# Fitting an antibody Fv to an acidic sheet on a Brevibacillus protein

The site on this target, a phage ABA sandwich domain-containing protein from Brevibacillus, poses a mixed chemical problem. Its strands expose methionine, cysteine and tyrosine among many acidic side chains, with arginine close by. A binder must cover the nonpolar surface while satisfying neighbouring charges of both signs.

Target sequence: MTEQQIIETLATKVMGWEKRDLQELDYWYHDGKVICRRGNWNPLQNKADAWMIVKKLEQEFDAVCLMKEGEEWRFYVGRYDADEYEATAPTAQEAICNVAIKAVEATE

Starting Fv: VH: DVQLQESGPSLVKPSQTLSLTCSVTGDSITSDSWSWIRKFPGNRLEYMGYVNSSGKAYYNPSLKSRISITRDTSKNQYYLDLNSVTTEDTATYYCANYVGSYWGQGTLVTVSA VL: DIVLTQSPATLSVTPGNSVSLSCRASQSNEPNRHWYQQKSHESPRLLIKYGTMRKSGIPSRFRGRGRGTRFRLSINSVETEDFGMYFCQQRLSSLSTFGGGTKLEIK

The two are predicted to dock like this:
Amino acid sequence: MTEQQIIETLATKVMGWEKRDLQELDYWYHDGKVICRRGNWNPLQNKADAWMIVKKLEQEFDAVCLMKEGEEWRFYVGRYDADEYEATAPTAQEAICNVAIKAVEATE
Amino acid sequence: DVQLQESGPSLVKPSQTLSLTCSVTGDSITSDSWSWIRKFPGNRLEYMGYVNSSGKAYYNPSLKSRISITRDTSKNQYYLDLNSVTTEDTATYYCANYVGSYWGQGTLVTVSA
Amino acid sequence: DIVLTQSPATLSVTPGNSVSLSCRASQSNEPNRHWYQQKSHESPRLLIKYGTMRKSGIPSRFRGRGRGTRFRLSINSVETEDFGMYFCQQRLSSLSTFGGGTKLEIK
């Protein structure tokens, strides 16, 4: 998947956001509200954007864990006696995004 | 299924280097991080160190001057070298993946004159 | 380094009764706390990861919980195959440590 495909998957399938074009401007939209310009949300690079994904996953999973391991980060989510997803990456943002993608793809 | 198997000498003389091999089957060693752990007589476990998926190693500070953990991705193996051993290094040595979900059977290494 | 203190060192129990094993960390290690079982002549077996998450295939009588610097492993209705050593582990930072172990033995 390209970086843009990852970001769009996370916005639509994890956050539940919709694409909306208004007056030739491109937005993420949810529940009757404009969220942000589509180019201004990048959870692969921005920690605050990635943390929005963490907060969403906390609503869905029983355990949500972010850990520093040497020069790498590990992110884990799991449901009791059910599914779990885990990844390591050079940044916390990437580990979070990689897990969120795994979780979404497993439910398709 | 992932399987790990330790191999190497069961008897090493003091001052020599203890060298062990862990052979991994069922997964590539580049897709995980891999540890060495030892169990002393008396049931105490000691975490010795690990090598991560990119080949960088991290060591227990108490062993840092004597320990080396390396890997050979073409053989799907990783290694422990422990220099300058004493009788206090007598233990059962285990290989395991970093998160501890897979373990080898363990190999007893005795350090004796 | 995080020091893990396990208590008690030995638990004697009649099969069918329940037990609780304790591990105390010198610093908070949430969520990086784990439990292992080791029977005689066997390798360690991961039971609980991240404090509460049973590894696939582990019976539901094993249950982990805890907060802050203390975490526990409960075994409801101990079975004869449960006797052996139990170790807690932390993986905070780049290196892991183990507790000194609790021996679960038949009364």
């Amino acid at each position: 998947m390209t970086e843009q495909q990852i970001i769009e998957t996370l916005a639509t399938k994890v956050m539940g956001w919709e694409k909306r074009d208004l007056q030739e401007l491109d937005y993420w939209y949810h529940d009757g509200k404009v969220i942000c310009r589509r180019g201004n949300w990048n959870p692969l690079q921005n920690k605050a954007d990635a943390w929005m994904i963490v907060k969403k996953l906390e609503q869905e999973f029983d355990a949500v864990c972010l850990m520093k391991e040497g020069e790498e980060w590990r992110f884990y989510v799991g449901r009791y006696d059910a599914d779990e997803y885990e990844a390591t990456a050079p940044t916390a943002q990437e580990a979070i995004c990689n897990v969120a993608i795994k979780a979404v793809e497993a439910t398709e | 299924d992932v399987q790990l198997q330790e191999s190497g000498p069961s008897l090493v003389k003091p001052s020599q280097t203890l060298s062990l091999t862990c052979s991994v089957t069922g997964d590539s060693i580049t897709s995980d991080s891999w540890s060495w752990i030892r169990k002393f007589p008396g049931n105490r476990l000691e975490y010795m160190g690990y090598v991560n998926s990119s080949g960088k190693a991290y060591y227990n500070p108490s062993l840092k001057s004597r320990i080396s953990i390396t890997r050979d991705t073409s053989k799907n193996q990783y290694y422990l070298d422990l220099n300058s051993v004493t009788t206090e290094d007598t233990a059962t040595y285990y290989c395991a993946n970093y998160v501890g979900s897979y373990w080898g059977q363990g190999t007893l290494v005795t350090v004796s004159a | 380094d995080i020091v893990l203190t396990q208590s008690p060192a030995t638990l004697s129990v009649t099969p069918g009764n329940s037990v609780s094993l304790s591990c105390r960390a010198s610093q908070s290690n949430e969520p990086n706390r784990h439990w292992y079982q080791q029977k005689s002549h066997e390798s360690p077996r991961l039971l609980i990861k991240y404090g509460t998450m049973r590894k696939s295939g582990i019976p539901s009588r094993f249950r982990g919980r805890g907060r802050g610097t203390r975490f526990r492993l409960s075994i409801n209705s101990v079975e004869t195959e449960d006797f052996g050593m139990y170790f807690c582990q932390q993986r905070l930072s780049s290196l892991s440590t183990f507790g000194g172990g609790t021996k679960l033995e038949i009364k």

All structures and binding outcomes described here come from computation, not measurement. Binder residues carry the label VH or VL, unlabelled residues belong to the target, and numbering runs sequentially along each chain. Each step tests one or more swaps on the template, the best design so far.

## The VL loops and the edge of VH CDR-H2

Step 1 pairs VH S53G with VL Y50R, and predicted binding is reduced. VL Y50 lies against C65, M67 and Y76 and hydrogen-bonds to E86. Arginine still reaches C65 and M67, but gives up Y76 and E86 and brings a positive charge near R74. This probably matters more than the VH swap, which removes only a glancing contact with E72.

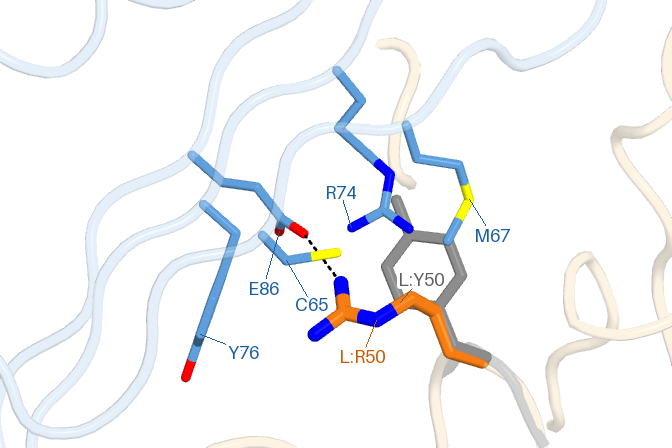
VL Y50R near target C65, M67, R74, Y76 and E86, with the old side chain gray, the new one orange and target residues blue. Each close-up shows one of several predicted models, with close polar atoms joined by dashes; some don't hold up in repeat predictions, and the text doesn't count them.

Step 2 combines VH S53R with VL P31G/Y50K, and the predicted effect is strongly negative. The variant cannot be placed reliably on the target. In the template, VL P31 and VL Y50 both cover C65, so losing their rings is a plausible cause.

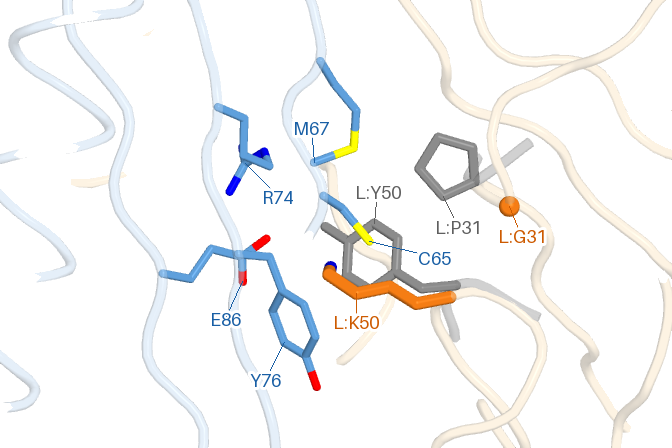
VL P31G/Y50K with target C65, M67, R74, Y76 and E86.

VL T52H, in step 3, is predicted to be deleterious. Threonine rests against Y80, whereas histidine finds no lasting partner. A new backbone hydrogen bond from VL S56 to E84 apparently does not compensate.

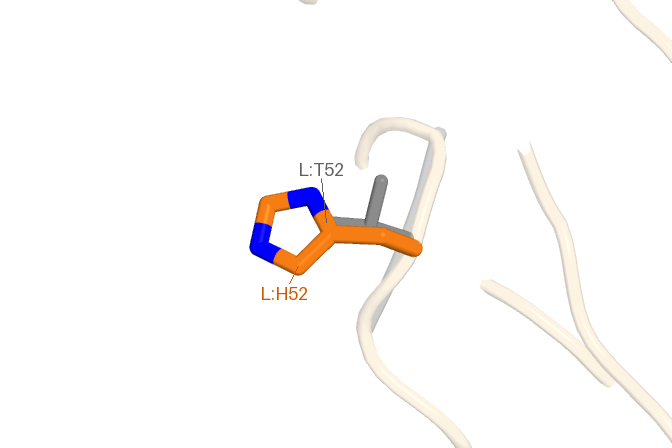
A close-up of VL T52H.

Step 4 tests VH S53R alone, and predicted binding is improved. Serine only grazes E72, while the longer arginine hydrogen-bonds to T88, a gain that seems to outweigh its proximity to the positive R74. The swap enters the template, and its benefit here points to the VL swaps as the trouble in step 2.

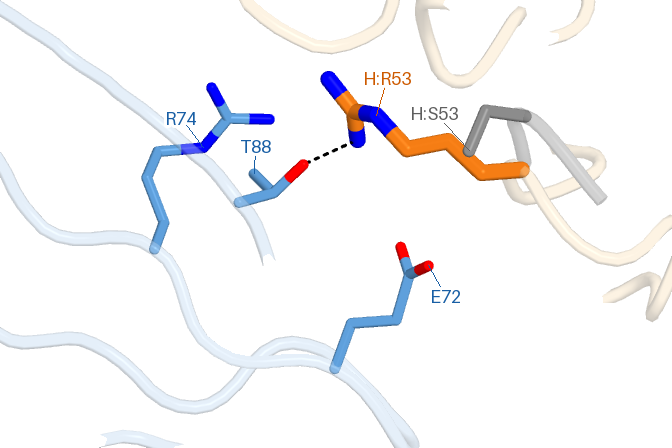
VH S53R with target E72, R74 and T88.

In step 5, VH D32Y/Y58F with VL R54L has a strongly negative predicted effect. No dependable complex emerges, so only the old contacts offer clues. VH D32 has no stable partner, but VH Y58 hydrogen-bonds to the E71 backbone and VL R54 forms a salt bridge with D81. Phenylalanine lacks the hydroxyl, and leucine the charge, that these interactions presumably need.

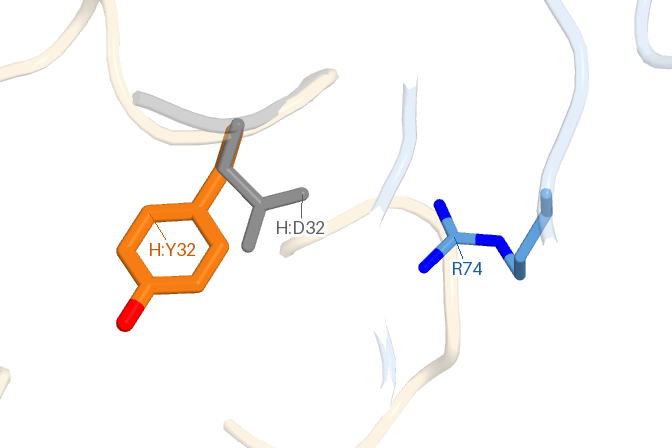
VH D32Y beside target R74.

Step 6 introduces VL P31A/Y50L/R54Q, and predicted binding is greatly reduced. The binding geometry is again uncertain. Leucine cannot reproduce the tyrosine's bond to E86, glutamine cannot form a salt bridge with D81, and alanine offers C65 less surface. Any of these could contribute.

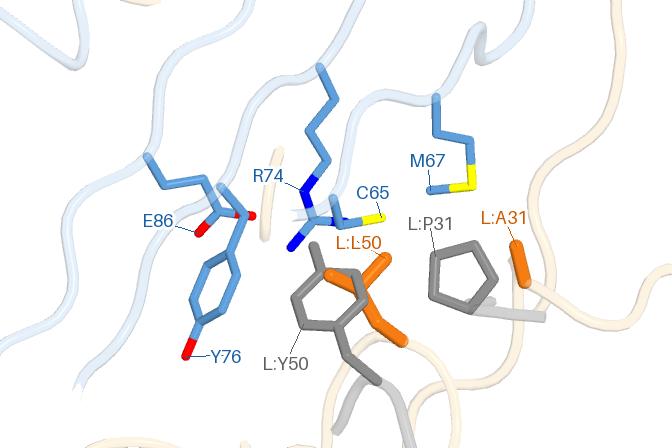
VL P31A/Y50L with target C65, M67, R74, Y76 and E86.

## Around E69 and the neighbouring M67 patch

VH S33Q with VL S93N, in step 7, is predicted to be beneficial. Where VH S33 merely brushes E72, glutamine extends far enough to hydrogen-bond to E69. The VL swap gives up faint contacts with K68, E69 and G70, while neighbouring VL S94 settles against E69 and VH N52 leaves E72. Better engagement of E69 is a likely explanation, though neither swap is tested alone. Both join the template.

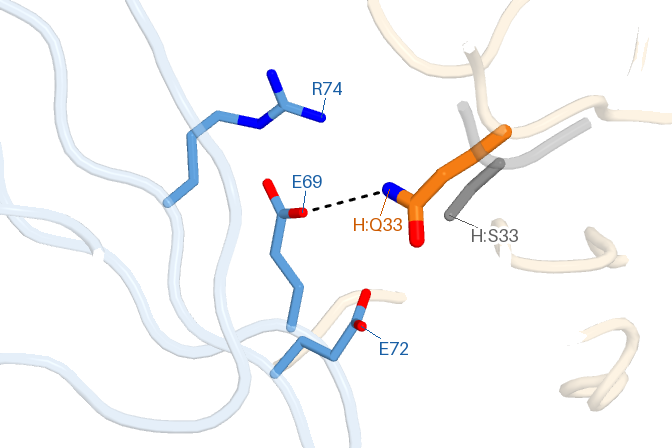
VH S33Q with target E69, E72 and R74.

Step 8 brings VH Y58R and VL P31I, and predicted binding is sharply reduced. In the template, VH Y58 lies over G70 and bonds to the E71 backbone, and VL P31 touches C65 and M67. The variant has no trustworthy placement, but a flexible arginine may substitute poorly for a flat ring, and removing proline may loosen CDR-L1.

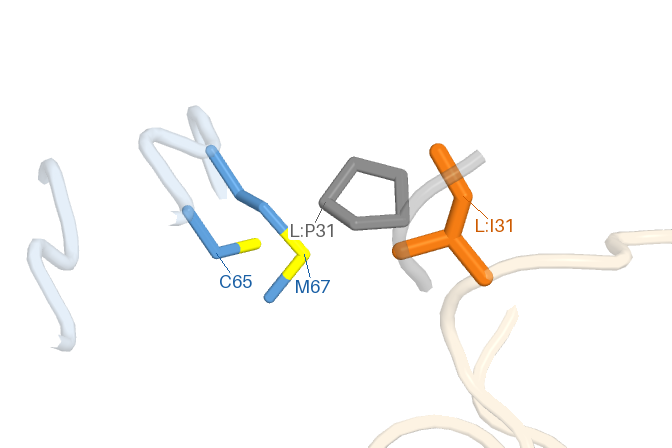
VL P31I with target C65 and M67.

For VL N32P, in step 9, the predicted effect is negative. Asparagine contacts M67 and proline does not. VL P31 also loses C65, and VL S94 loses E69. Proline restricts the backbone and lacks an amide hydrogen, so it may reshape the loop and disturb contacts beyond its own position.

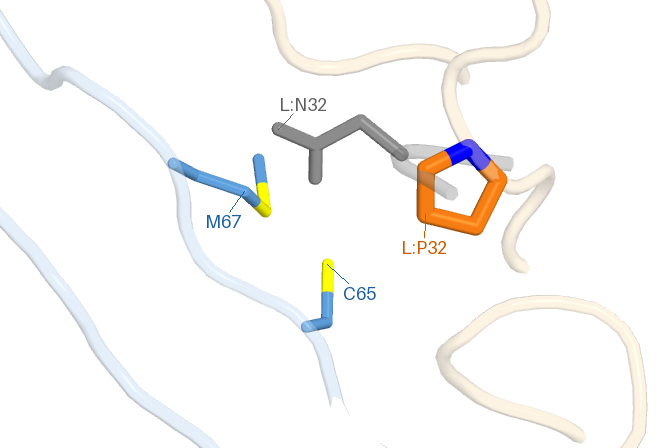
VL N32P with target C65 and M67.

Step 10, VH Y98H with VL T52I, is predicted to be deleterious. Histidine preserves the tyrosine's contact with E69, and isoleucine trades a light touch on Y80 for packing against D62 and A63. Hydrogen bonds appear elsewhere, to Y80 and the backbones of K68 and G70, but VL Y50 loses its bond to E86. That loss may be decisive, and added contacts alone do not guarantee a better design.

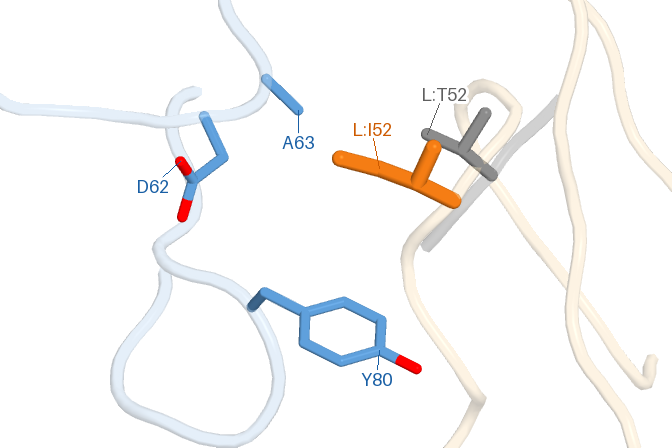
VL T52I with target D62, A63 and Y80.

## The CDR3 loops between E69 and R74

Step 11 combines VH N52S/V99P with VL S94T, and the predicted effect is positive. The new residues make only light contacts: VH S52 with E72, VH P99 with R74, and VL T94 with E69 and G70. The larger changes occur around them. VH Y98 leaves E69 and hydrogen-bonds to R74 through its backbone, while VL R91 now lies against E69 and forms a salt bridge with it.

This rearrangement seems to outweigh the loss of a VH R53 hydrogen bond to T88 and of VH K56 packing against E71. Proline may help by stiffening CDR-H3, but the swaps cannot be separated. All three pass into the template.

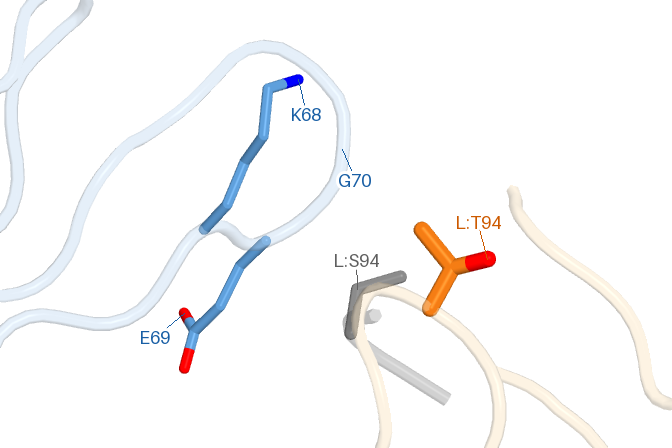
VL S94T with target K68, E69 and G70.

With VL R91Y in step 12, predicted binding is reduced. Tyrosine stays against E69, bonds to the G70 backbone and removes a positive charge near R74, but it forfeits the salt bridge. The template's hydrogen bonds from VH Q33 to E69 and from VL N93 to the G70 backbone also disappear. Pairing with E69 appears to be worth the possible repulsion from R74.

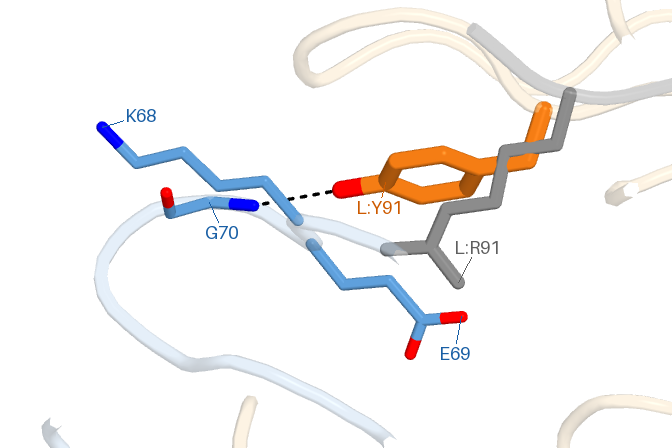
VL R91Y with target K68, E69 and G70.

## Along the strand from T88 to E84

Step 13 tests VH R53I/Y98R with VL R33L, and the predicted effect is negative. VH I53 contacts E72 and T88 and bonds to E72 through its backbone, but lacks the arginine's bond to the T88 backbone. VH R98 forms a salt bridge with E69 in place of the backbone bond to R74. Meanwhile VH Q33 turns from E69 to E72 and R74, and VL R91 no longer lies against E69, suggesting competition for that glutamate. Neither VL R33 nor its replacement holds a target contact, though adjacent VL N32 loses M67.

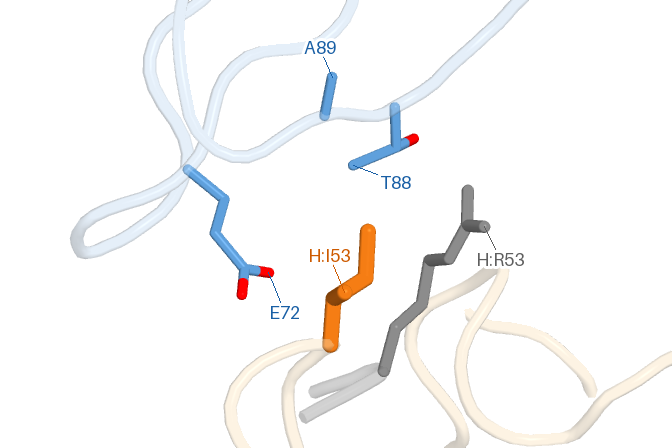
VH R53I with target E72, T88 and A89.

VH R53K with VL R54M, in step 14, is predicted to be deleterious. Lysine gives up the arginine's packing against T88 but hydrogen-bonds to it and, through its own backbone, to E72. Methionine only skims D81, so the missing salt bridge is the likelier cause.

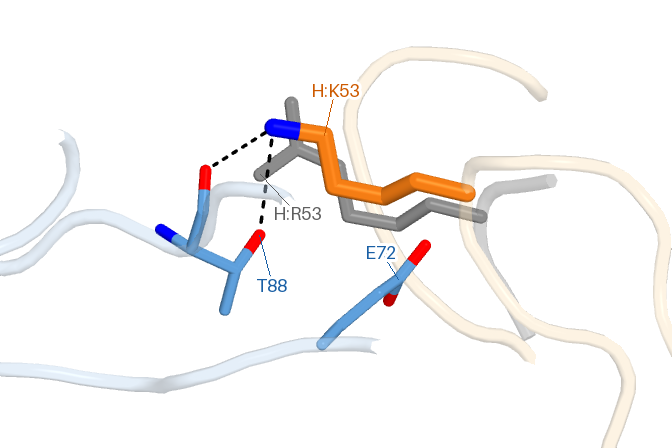
VH R53K with target E72 and T88.

Step 15 makes the single swap VH P99Q, and predicted binding is greatly reduced. Proline scarcely meets R74, whereas glutamine rests against it and hydrogen-bonds to both R74 and E86. VH R53 also gains a salt bridge with E72. However, the VH Y98 backbone bond to R74, the VH K56 salt bridge with E71 and the VH R53 packing against T88 are lost. A compact nonpolar residue, like proline or the original valine, may better support the surrounding loops.

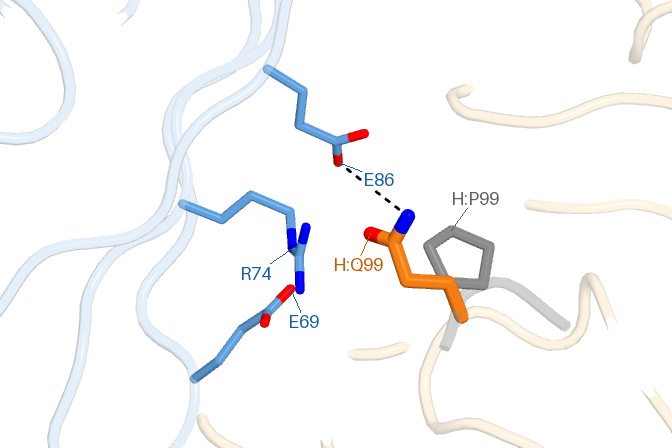
VH P99Q with target E69, R74 and E86.

In step 16, VH Y50P with VL K49R has a strongly negative predicted effect. Arginine keeps the lysine's salt bridge with E84 but packs against that residue instead of Y76. The VH swap removes only faint contacts with E69 and G70. These changes hardly explain so large a drop, although proline might distort the strand supporting CDR-H2.

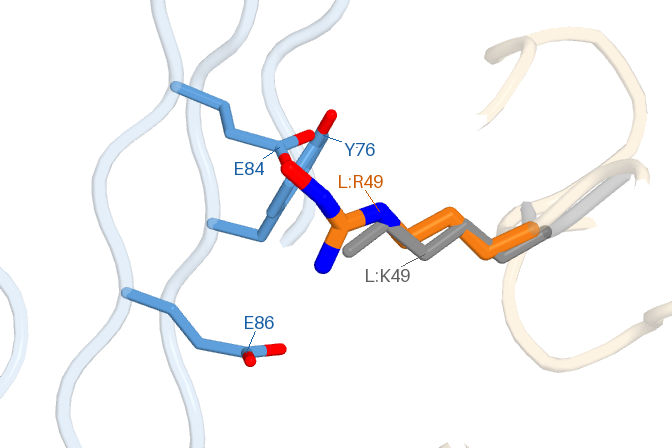
VL K49R with target Y76, E84 and E86.

## The whole interface

The best design is the template from step 11, carrying VH S33Q/N52S/S53R/V99P and VL S93N/S94T. Its predicted binding is greatly improved over the start.

Best design: VH: DVQLQESGPSLVKPSQTLSLTCSVTGDSITSDQWSWIRKFPGNRLEYMGYVSRSGKAYYNPSLKSRISITRDTSKNQYYLDLNSVTTEDTATYYCANYPGSYWGQGTLVTVSA VL: DIVLTQSPATLSVTPGNSVSLSCRASQSNEPNRHWYQQKSHESPRLLIKYGTMRKSGIPSRFRGRGRGTRFRLSINSVETEDFGMYFCQQRLNTLSTFGGGTKLEIK

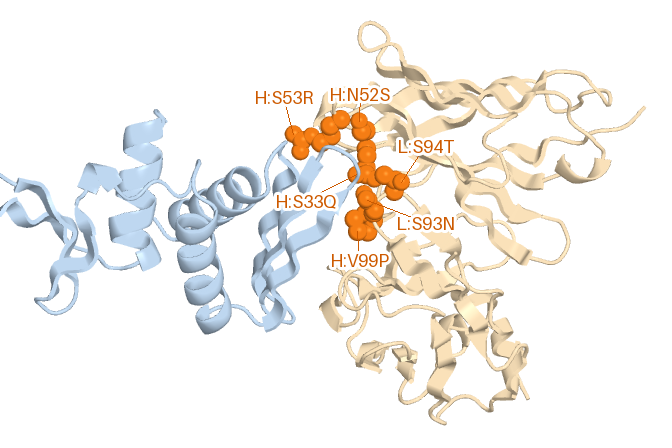
The whole final complex, with the target pale blue, the binder pale orange and side chains that differ from the start as orange spheres.

Over the target's nonpolar patch, the predictions favor keeping the original VL residues. VL P31 and VL N32 cover the C65 and M67 surface, VL Y50 supplies both a ring for M67 and Y76 and a hydroxyl for E86, and VL M53 stretches between A63, Y76 and Y80.

Around that patch, they favor positive side chains facing the acids: VL K49 at E84, VL R54 at D81, VL R91 at E69 and VH K56 at E71. Hydrogen-bond donors complete the fit, with VH Q33 reaching E69, VH R53 reaching T88, and VH Y58 and VL N93 holding the backbone of E71 and G70. In CDR-H3, compact VH P99 is preferred beside the VH Y98 backbone bond to R74. Some of these preferences rest on combined swaps, and those for VL M53 and VH K56 on modelled contacts alone.

The predictions disfavor replacing VL Y50 or VH Y58, neutralizing the salt-bridging arginines, and putting proline in place of VL N32 or, probably, VH Y50. They also caution against swaps that gain a local contact while displacing established ones nearby.